Mutations in an antibody Fv modelled against a Bacteroidales HEAT repeat protein

The target, a HEAT repeat domain-containing protein from Bacteroidales, or possibly one domain of it: MDYSKKLSDLESIVRSCLMTDEDISFCNKLLLMLTMSSGNPEWVENLCIEIIKSQRNIELRGLAITCIGHLARIHGKINHKNVLTALTSVMDNAELSGRAEDAISDIEMFVKK

The starting heavy and light variable domains: VH: QVQLVQSGAEVKKPGSSVKVSCKASGYSFEYYNIHWVRQAPGQGLEWMGWINPYEDNTQYNEKFKGRVTITADKSTSTAYMELSSLRSEDTAVYYCARSSKYRFYWGQGTTVTVSS VL: DIQMTQSPSSLSASVGDRVTITCKASQNVRSFLAWYQQKPGKAPKSLISSASTLESGVPSRFSGSGSGTDFTLTISSLQPEDFATYFCQQHRSTPKTFGQGTKVEIK

This is the structural model for those sequences.
Amino acid sequence: MDYSKKLSDLESIVRSCLMTDEDISFCNKLLLMLTMSSGNPEWVENLCIEIIKSQRNIELRGLAITCIGHLARIHGKINHKNVLTALTSVMDNAELSGRAEDAISDIEMFVKK
Amino acid sequence: QVQLVQSGAEVKKPGSSVKVSCKASGYSFEYYNIHWVRQAPGQGLEWMGWINPYEDNTQYNEKFKGRVTITADKSTSTAYMELSSLRSEDTAVYYCARSSKYRFYWGQGTTVTVSS
Amino acid sequence: DIQMTQSPSSLSASVGDRVTITCKASQNVRSFLAWYQQKPGKAPKSLISSASTLESGVPSRFSGSGSGTDFTLTISSLQPEDFATYFCQQHRSTPKTFGQGTKVEIK
């Protein structure tokens, strides 16, 4: 099945929304929906990593961390280097570190070593 | 269970360096930051910095920046803190600690005495 | 830097007394506040995390409360093994700063 321009355009709009939209409640719902139902988990994982490293609202960044754990549970695989770099980078941030520890626990439990 | 075992006490002259080791066991060493905290005689606790063993990223308390180097060896699950240009006011007990969302897991402490 | 100020700096109390120690942060630390007990020659021992969560193995006579800038550690009935120095620590931002300590001594 080939890509379509419509799929690529939609992904770009969704990314732009999650990276810039001021309605955090909407962004949280959108990110959860993508995490739970996207057919392209690698793209969602990369989006989560981008949000974690960003200057976005702290609750959205925290949700992105939790969503990494969800992707690990759902799919049993993640990009170890990219994901662990992002998660460990927030371990000194008290507002995020607890969720980062939970995500690491999910990875250890559900991702094949 | 989480355990941190530090190297033994040291007596040093001013101007020298000290390197304290912290061997960890009971958890996945590379995933959690190791913090270093010191306590001068009769004084409170002073945070020195941390290392992320996965990427070897560090952050230092500005007070110690330039004199402290924190490193980690993943193959031996050991973190190190080196403090250079020692002064008499660096006499303290030096602790390593692993952070957790609930608490620090502390090493037993390493006494460093700086005397002329 | 976030400054942590404890009071009192020391107190004398008898076995069975209720002891209250306060800790004030110079900036809002939400609930990112821990309490430690330290006996002479020993490493600090974690008592309370997240302002009010009792650590495993810590007796129920210890409790913590507060959020934002004002925090309290309470020992409901002081026991002989509780004579020690108590520290608070904020872990919201770096540097992770500690209170100066409260020494609890036998009267």
């Amino acid at each position: 099945m080939d890509y379509s321009k419509k799929l690529s355009d939609l992904e770009s709009i969704v990314r732009s929304c999650l990276m810039t939209d001021e309605d955090i409640s909407f962004c949280n719902k959108l990110l959860l929906m993508l995490t739970m139902s996207s057919g392209n988990p690698e793209w969602v994982e990369n989006l989560c990593i981008e949000i974690i490293k960003s200057q976005r609202n702290i609750e959205l960044r925290g949700l992105a961390i939790t969503c990494i754990g969800h992707l690990a549970r759902i799919h049993g695989k993640i990009n170890h280097k990219n994901v662990l770099t992002a998660l460990t980078s927030v371990m000194d941030n008290a507002e995020l570190s607890g969720r980062a520890e939970d995500a690491i626990s999910d990875i250890e439990m559900f991702v094949k070593k | 269970q989480v355990q941190l075992v530090q190297s033994g006490a040291e007596v040093k002259k001013p101007g020298s360096s000290v390197k304290v080791s912290c061997k960890a066991s009971g958890y996945s060493f590379e995933y959690y930051n190791i913090h270093w905290v010191r306590q001068a005689p009769g004084q409170g606790l002073e945070w020195m910095g941390w290392i992320n063993p996965y990427e070897d990223n560090t952050q230092y308390n500005e007070k110690f920046k330039g004199r402290v180097t924190i490193t980690a060896d993943k193959s031996t699950s050991t973190a190190y803190m080196e403090l250079s240009s020692l002064r008499s006011e660096d006499t303290a007990v030096y602790y390593c600690a692993r952070s957790s969302k609930y608490r620090f897991y502390w090493g037993q402490g390493t006494t460093v005495t700086v005397s002329s | 830097d976030i400054q942590m100020t404890q009071s009192p700096s020391s107190l004398s109390a008898s076995v069975g007394d209720r002891v209250t120690i306060t800790c004030k942060a110079s900036q809002n630390v939400r609930s990112f506040l821990a309490w430690y007990q330290q006996k002479p020659g020993k490493a600090p021992k974690s008592l309370i995390s997240s302002a009010s969560t009792l650590e495993s193995g810590v007796p129920s006579r210890f409790s913590g409360s507060g959020s934002g800038t004002d925090f309290t550690l309470t020992i409901s009935s002081l026991q002989p093994e509780d004579f020690a120095t108590y520290f608070c620590q904020q872990h919201r931002s770096t540097p992770k700063t500690f209170g100066q300590g409260t020494k609890v001594e036998i009267k």

The target site combines helical residues (His80, Lys81, Leu84, Thr85, Thr88, Ser89, Ser97, Gly98, Glu101, Asp102, Ile104 and Glu108) with loop residues Met91, Asp92, Ala94 and Glu95. Numbering runs sequentially along each chain and follows no antibody scheme. All structures and outcomes here are computed, not measured, and real binding may differ. The starting design, our first running best, cannot be placed reliably on the target.

1. What does light p.Phe32Val do, exchanging an aromatic ring in CDR-L1 for a small branched side chain? The phenylalanine has no dependable contacts to go by. Predicted affinity falls. The candidate's placement is also uncertain, so any cost of losing hydrophobic surface is conjecture.

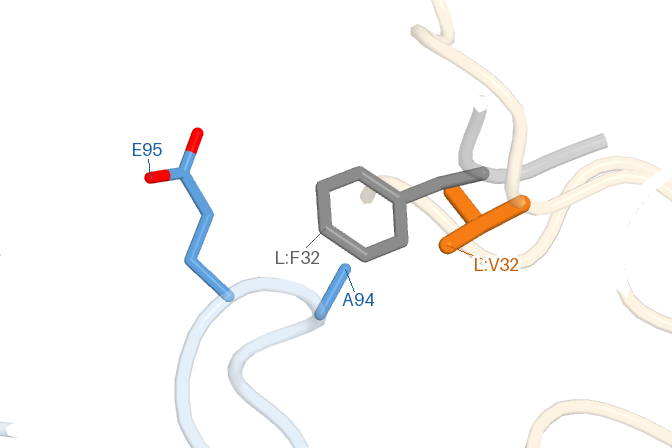
Light p.Phe32Val, with the old side chain in gray, the new one in orange and target Ala94 and Glu95 in blue. Throughout, dashed lines are the polar contacts of just the one model drawn; the text follows the consensus of the predictions, so the two can differ.

2. How does heavy p.Tyr54Ser fare in CDR-H2, where the tyrosine's partners are unknown? It is predicted to diminish binding, and the complex stays unresolved. Serine keeps a hydroxyl but gives up the ring, which may be the more useful part.

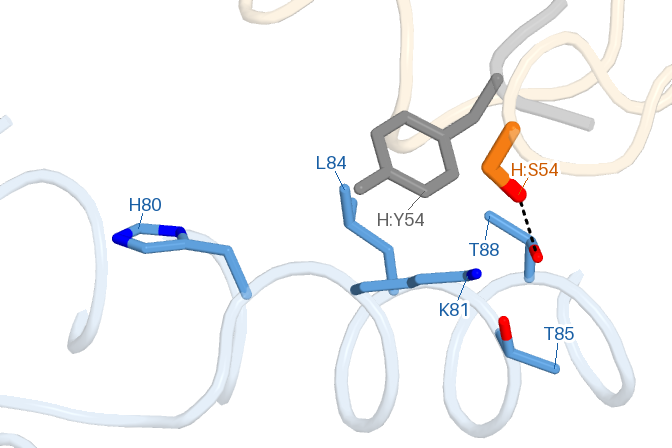
Heavy p.Tyr54Ser with target His80, Lys81, Leu84, Thr85 and Thr88.

3. What if heavy p.Tyr32Glu puts an acid in CDR-H1, replacing another tyrosine without known partners? Predicted affinity is lower. No trustworthy contacts emerge, though extra negative charge could sit poorly against a site rich in carboxylates.

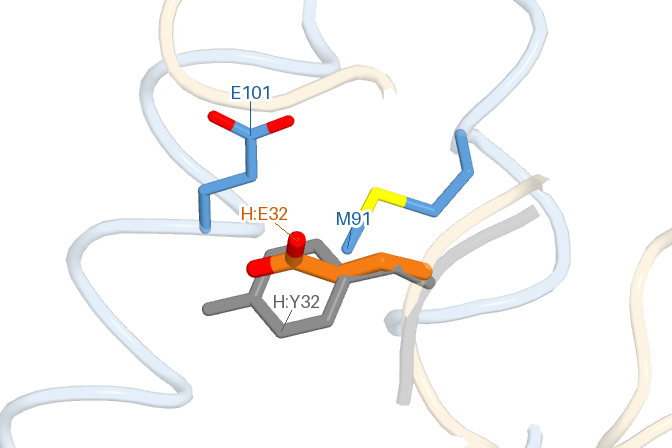
Heavy p.Tyr32Glu with target Met91 and Glu101.

4. What comes of reversing a charge in CDR-L3 with light p.Arg92Glu? The arginine cannot be assigned a partner in the running best. Predicted affinity falls, and the Fv still has no definite position. Repulsion from the acidic site is plausible but unproven.

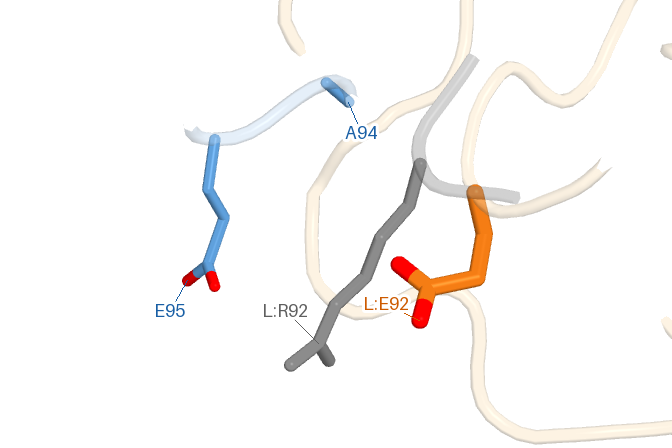
Light p.Arg92Glu with target Ala94 and Glu95.

5. How does a polar amide, light p.Phe32Asn, compare with the original ring, whose contacts remain undefined? The mutation is predicted to diminish binding. The docking is too uncertain to show why, but asparagine and valine both remove a broad aromatic face.

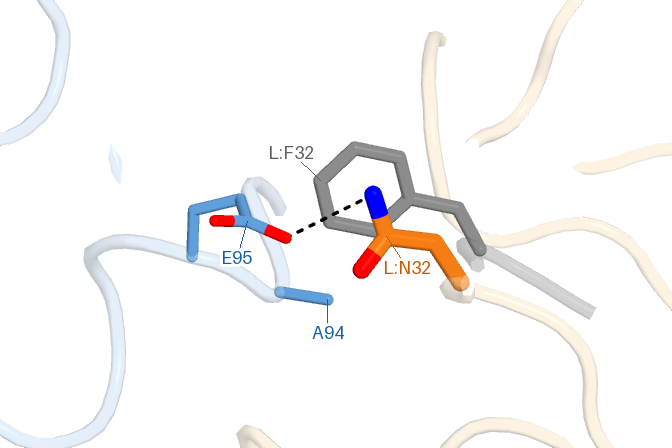
Light p.Phe32Asn with target Ala94 and Glu95, the old binder laid onto the new pose.

6. What about heavy p.Asn33Asp, which keeps the shape of a CDR-H1 residue with no established contacts and adds a charge? Predicted affinity is lower, again without a credible complex. Since size hardly changes, the carboxylate is the likely liability.

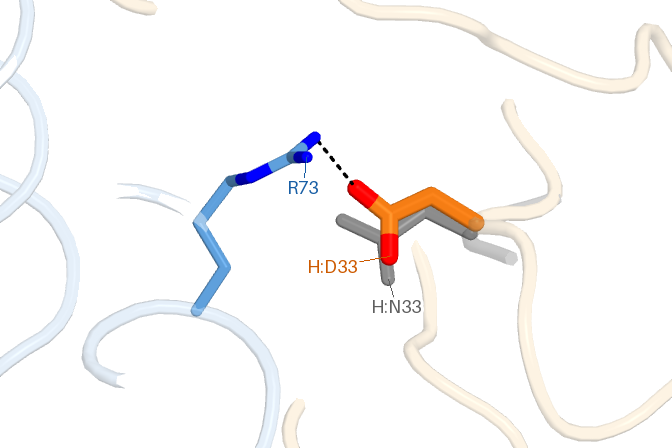
Heavy p.Asn33Asp with target Arg73, the old binder laid onto the new pose.

7. What happens when heavy p.Asn52Tyr adds bulk to CDR-H2, at an asparagine whose partners are likewise unknown? Predicted affinity falls. The candidate finds no settled orientation, so contacts cannot explain the result.

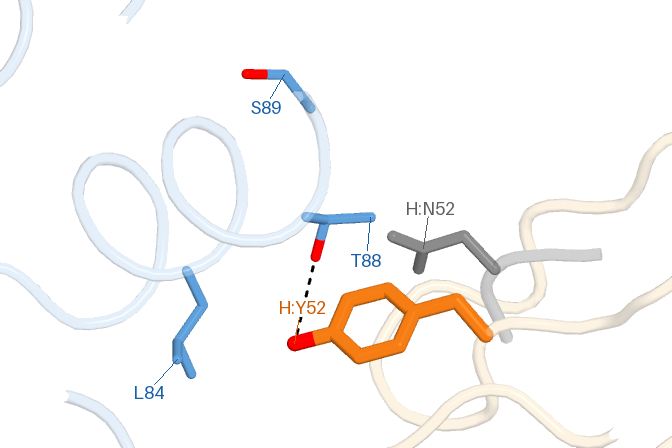
Heavy p.Asn52Tyr with target Leu84, Thr88 and Ser89.

8. What is the effect of heavy p.Tyr54Phe, which removes only the hydroxyl from a tyrosine of uncertain placement? Predicted affinity rises sharply, and this candidate becomes the running best. The complex is now well defined, with the ring resting against target Lys81, Leu84, Thr85 and Thr88. Leucine, threonine methyl groups and the lysine's hydrocarbon stem offer a nonpolar surface, where a hydroxyl may have been crowded or buried without a partner.

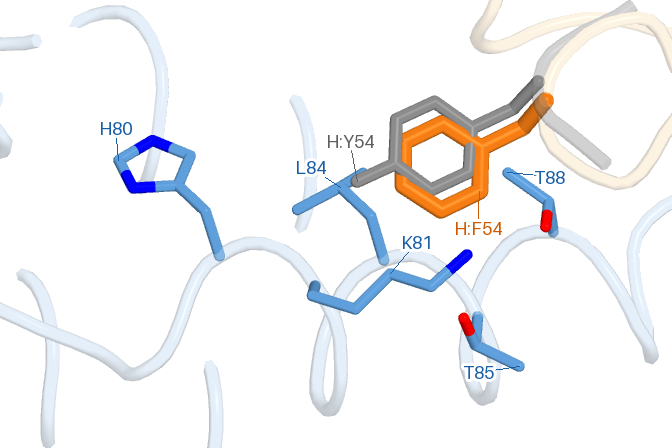
Heavy p.Tyr54Phe with target His80, Lys81, Leu84, Thr85 and Thr88.

9. What does heavy p.Glu55Thr do next door? The glutamate forms a salt bridge with target Lys81, and both hydrogen-bonds to and lies against target Thr85. Predicted affinity is essentially unchanged, so the running best stands. Threonine makes no lasting contact, and the Fv shifts. Heavy Tyr32 leaves target Met91 for Ile104 and hydrogen-bonds to Glu108 and the Ser105 backbone. Heavy Asn52 loses its hydrogen bond to target Thr88, and heavy Phe54 parts from Lys81. The gains may simply offset the losses.

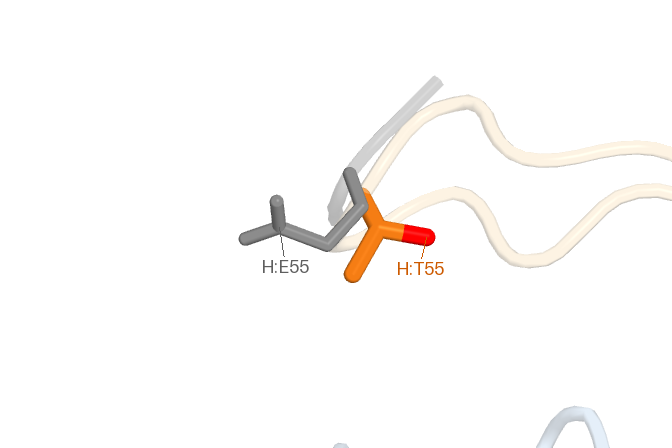
Heavy p.Glu55Thr, the old binder laid onto the new pose, with no target residue close enough to be drawn.

10. How does light p.Phe32Lys fare, given that this ring now lies against target Ala94 and Glu95? Predicted affinity falls steeply, and the Fv can no longer be placed reliably. Lysine might have paired with the glutamate, but the results with valine, asparagine and lysine together suggest that a broad nonpolar face matters more here.

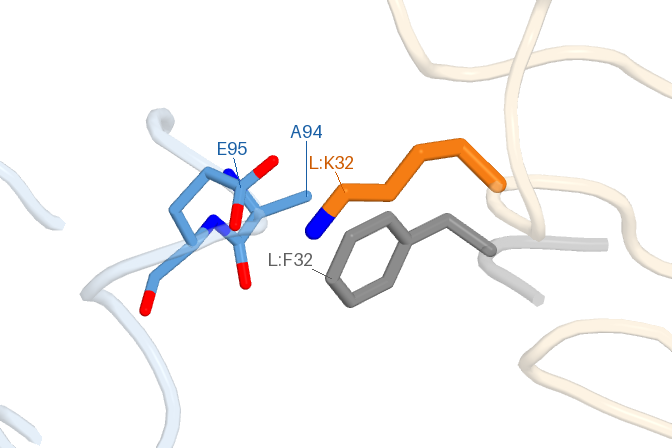
Light p.Phe32Lys with target Ala94 and Glu95, the variant laid onto the earlier design's pose.

11. What follows from light p.His91Tyr in CDR-L3, where the histidine only grazes target Ala94? Predicted affinity stays about level, and histidine is retained. The tyrosine makes fuller contact with Ala94, but an alanine probably offers too little surface for that to matter.

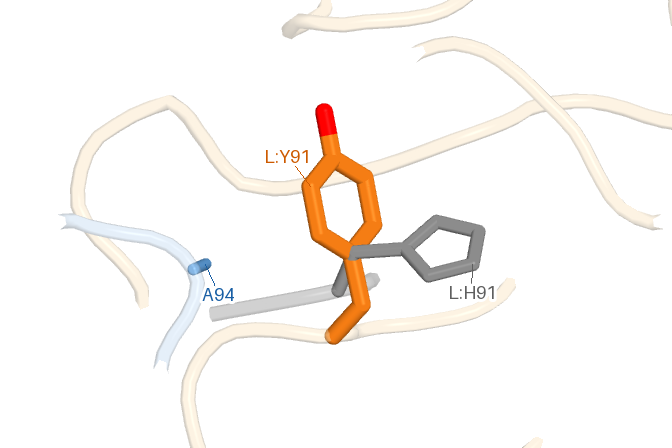
Light p.His91Tyr with target Ala94.

12. What if heavy p.Tyr32Arg replaces the ring that leans on target Met91 and Glu101? It is predicted to diminish binding. Yet arginine forms salt bridges with target Glu101 and Glu108 and a hydrogen bond to Ser105. Heavy Ser28 gains contact with target Glu108, heavy Asn52 with Thr88, and heavy Tyr102 hydrogen-bonds to the Gly98 backbone. Lost are the ring's contact with Met91, the salt bridge from heavy Glu55 to Lys81, and the hydrogen bond from light Lys96 to the Asp92 backbone. Both charges have now fared worse than tyrosine, suggesting that its packing is worth more than new ion pairs.

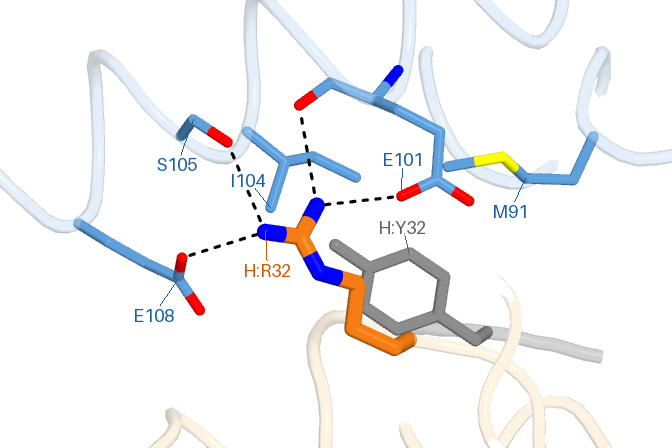
Heavy p.Tyr32Arg with target Met91, Glu101, Ile104, Ser105 and Glu108.

13. What does light p.Lys96His do in CDR-L3? The lysine holds target Asp92 through a salt bridge and a hydrogen bond to its backbone. Predicted affinity is lower. Histidine keeps no stable contact, probably because it is shorter and mostly uncharged. The losses extend to the heavy chain, where Tyr32 leaves target Met91, Asn52 loses its bond to Thr88, and Phe54 leaves Lys81.

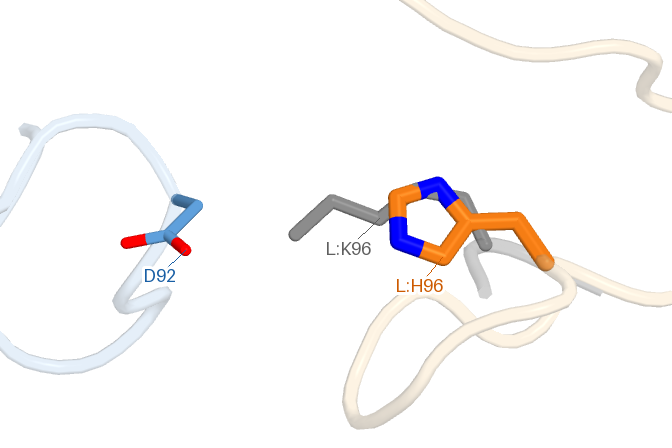
Light p.Lys96His with target Asp92.

14. How does heavy p.Phe54Glu compare with the ring that covers target Lys81, Leu84, Thr85 and Thr88? Predicted affinity is much lower, and the defined binding mode disappears. Despite the nearby lysine, a carboxylate seems a poor cover for this largely nonpolar patch.

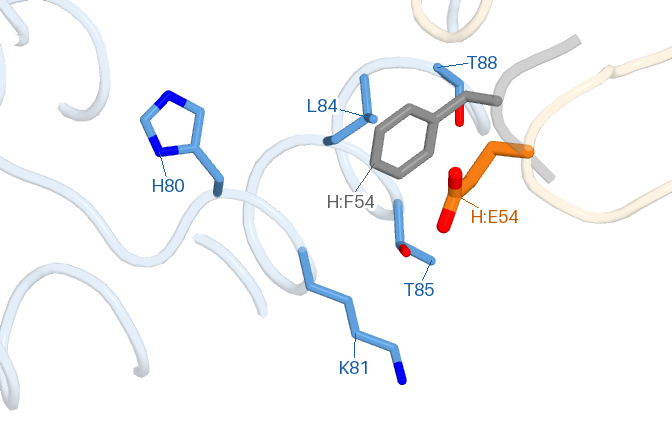
Heavy p.Phe54Glu with target His80, Lys81, Leu84, Thr85 and Thr88.

15. And what of the neutral amide, heavy p.Phe54Gln, in place of the same ring on the same patch? It is predicted to diminish binding greatly, again leaving no reliable complex. Charge alone therefore seems not to explain the glutamate result. Serine, tyrosine, glutamate and glutamine all carry polar groups, and this position appears to prefer a wholly nonpolar ring.

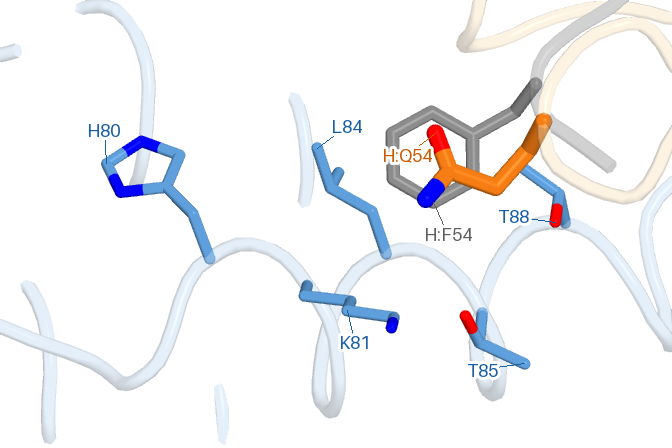
Heavy p.Phe54Gln with target His80, Lys81, Leu84, Thr85 and Thr88.

16. What does heavy p.Asn33Leu bring, where asparagine merely brushes target Thr88, Met91 and Asp92? It is predicted to boost binding greatly and joins heavy p.Tyr54Phe in the running best. Leucine nestles against Met91 and Asp92. Heavy Tyr102 gains a hydrogen bond to the target Gly98 backbone, while light Lys96 loses its backbone bond to Asp92 but keeps the salt bridge. A hydrophobic side chain probably suits the methionine better than an amide does, which also fits the earlier result with aspartate.

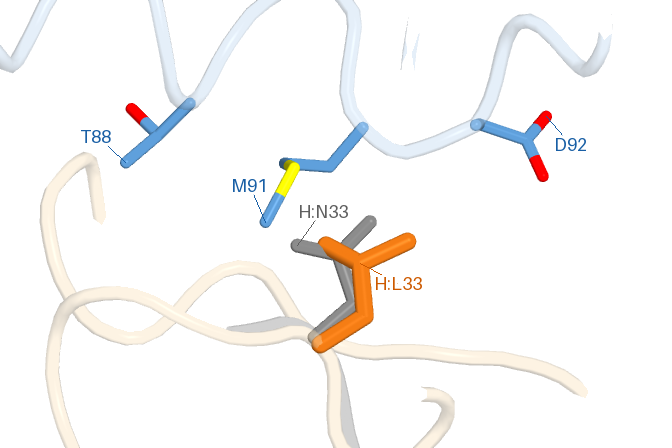
Heavy p.Asn33Leu with target Thr88, Met91 and Asp92.

17. What happens when light p.Arg92Leu replaces the arginine that forms a salt bridge with target Glu95? Predicted affinity hardly moves, and the running best keeps arginine. Leucine only skims target Ala94. The bridge may be dispensable because light Arg30 also pairs with Glu95 in the running best. A neutral residue is tolerated here, whereas the earlier glutamate may have met repulsion.

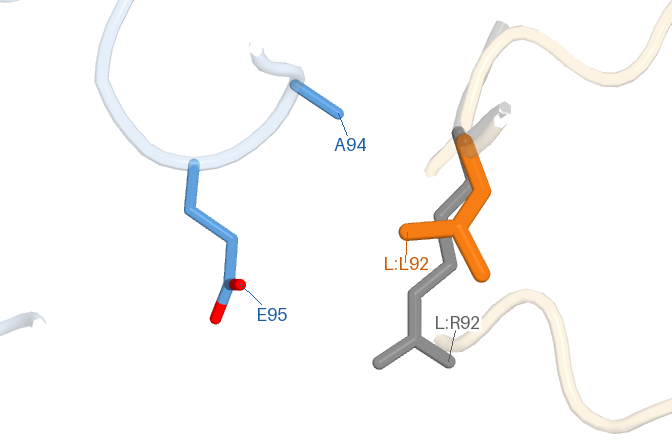
Light p.Arg92Leu with target Ala94 and Glu95.

The best design overall carries heavy p.Tyr54Phe and heavy p.Asn33Leu, with a confidently modelled interface and far higher predicted affinity than the start: VH: QVQLVQSGAEVKKPGSSVKVSCKASGYSFEYYLIHWVRQAPGQGLEWMGWINPFEDNTQYNEKFKGRVTITADKSTSTAYMELSSLRSEDTAVYYCARSSKYRFYWGQGTTVTVSS VL: DIQMTQSPSSLSASVGDRVTITCKASQNVRSFLAWYQQKPGKAPKSLISSASTLESGVPSRFSGSGSGTDFTLTISSLQPEDFATYFCQQHRSTPKTFGQGTKVEIK

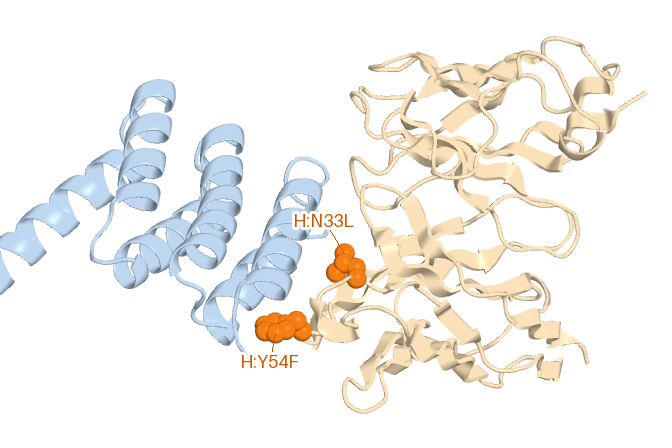
The whole final complex, with the target in pale blue, the binder in pale orange and the side chains that differ from the start as orange spheres.

What, then, does this target want? The predictions favor nonpolar contact above all: phenylalanine at heavy 54 against target Leu84, Thr85 and Thr88, and leucine at heavy 33 against Met91 and Asp92. They also favor keeping the aromatic rings of heavy Tyr32, on target Met91 and Glu101, and light Phe32, on Ala94 and Glu95.

Around these, the modelled interface meets the target's acids with bases and hydrogen-bond donors. Light Lys96 pairs with target Asp92, and heavy Asn52 bonds to Thr88; the replacement tried at each lowers predicted affinity. Other contacts are untested by mutation: heavy Lys101 with target Gly98, Glu101 and Asp102, heavy Ser100 with Glu101, heavy Tyr102 with Ala94 and Gly98, heavy Trp50 with Asp92, heavy Ser28 with Glu108, heavy Tyr31 with Leu84, Ile104 and Glu108, and light Arg30 with Glu95. Heavy 55, light 91 and light 92 each accept a substitution with little predicted change.

The predictions argue against polar groups at heavy 54, acids at heavy 32, heavy 33 or light 92, and trading a well-seated ring for a charge, even when an opposite charge lies close by on the target.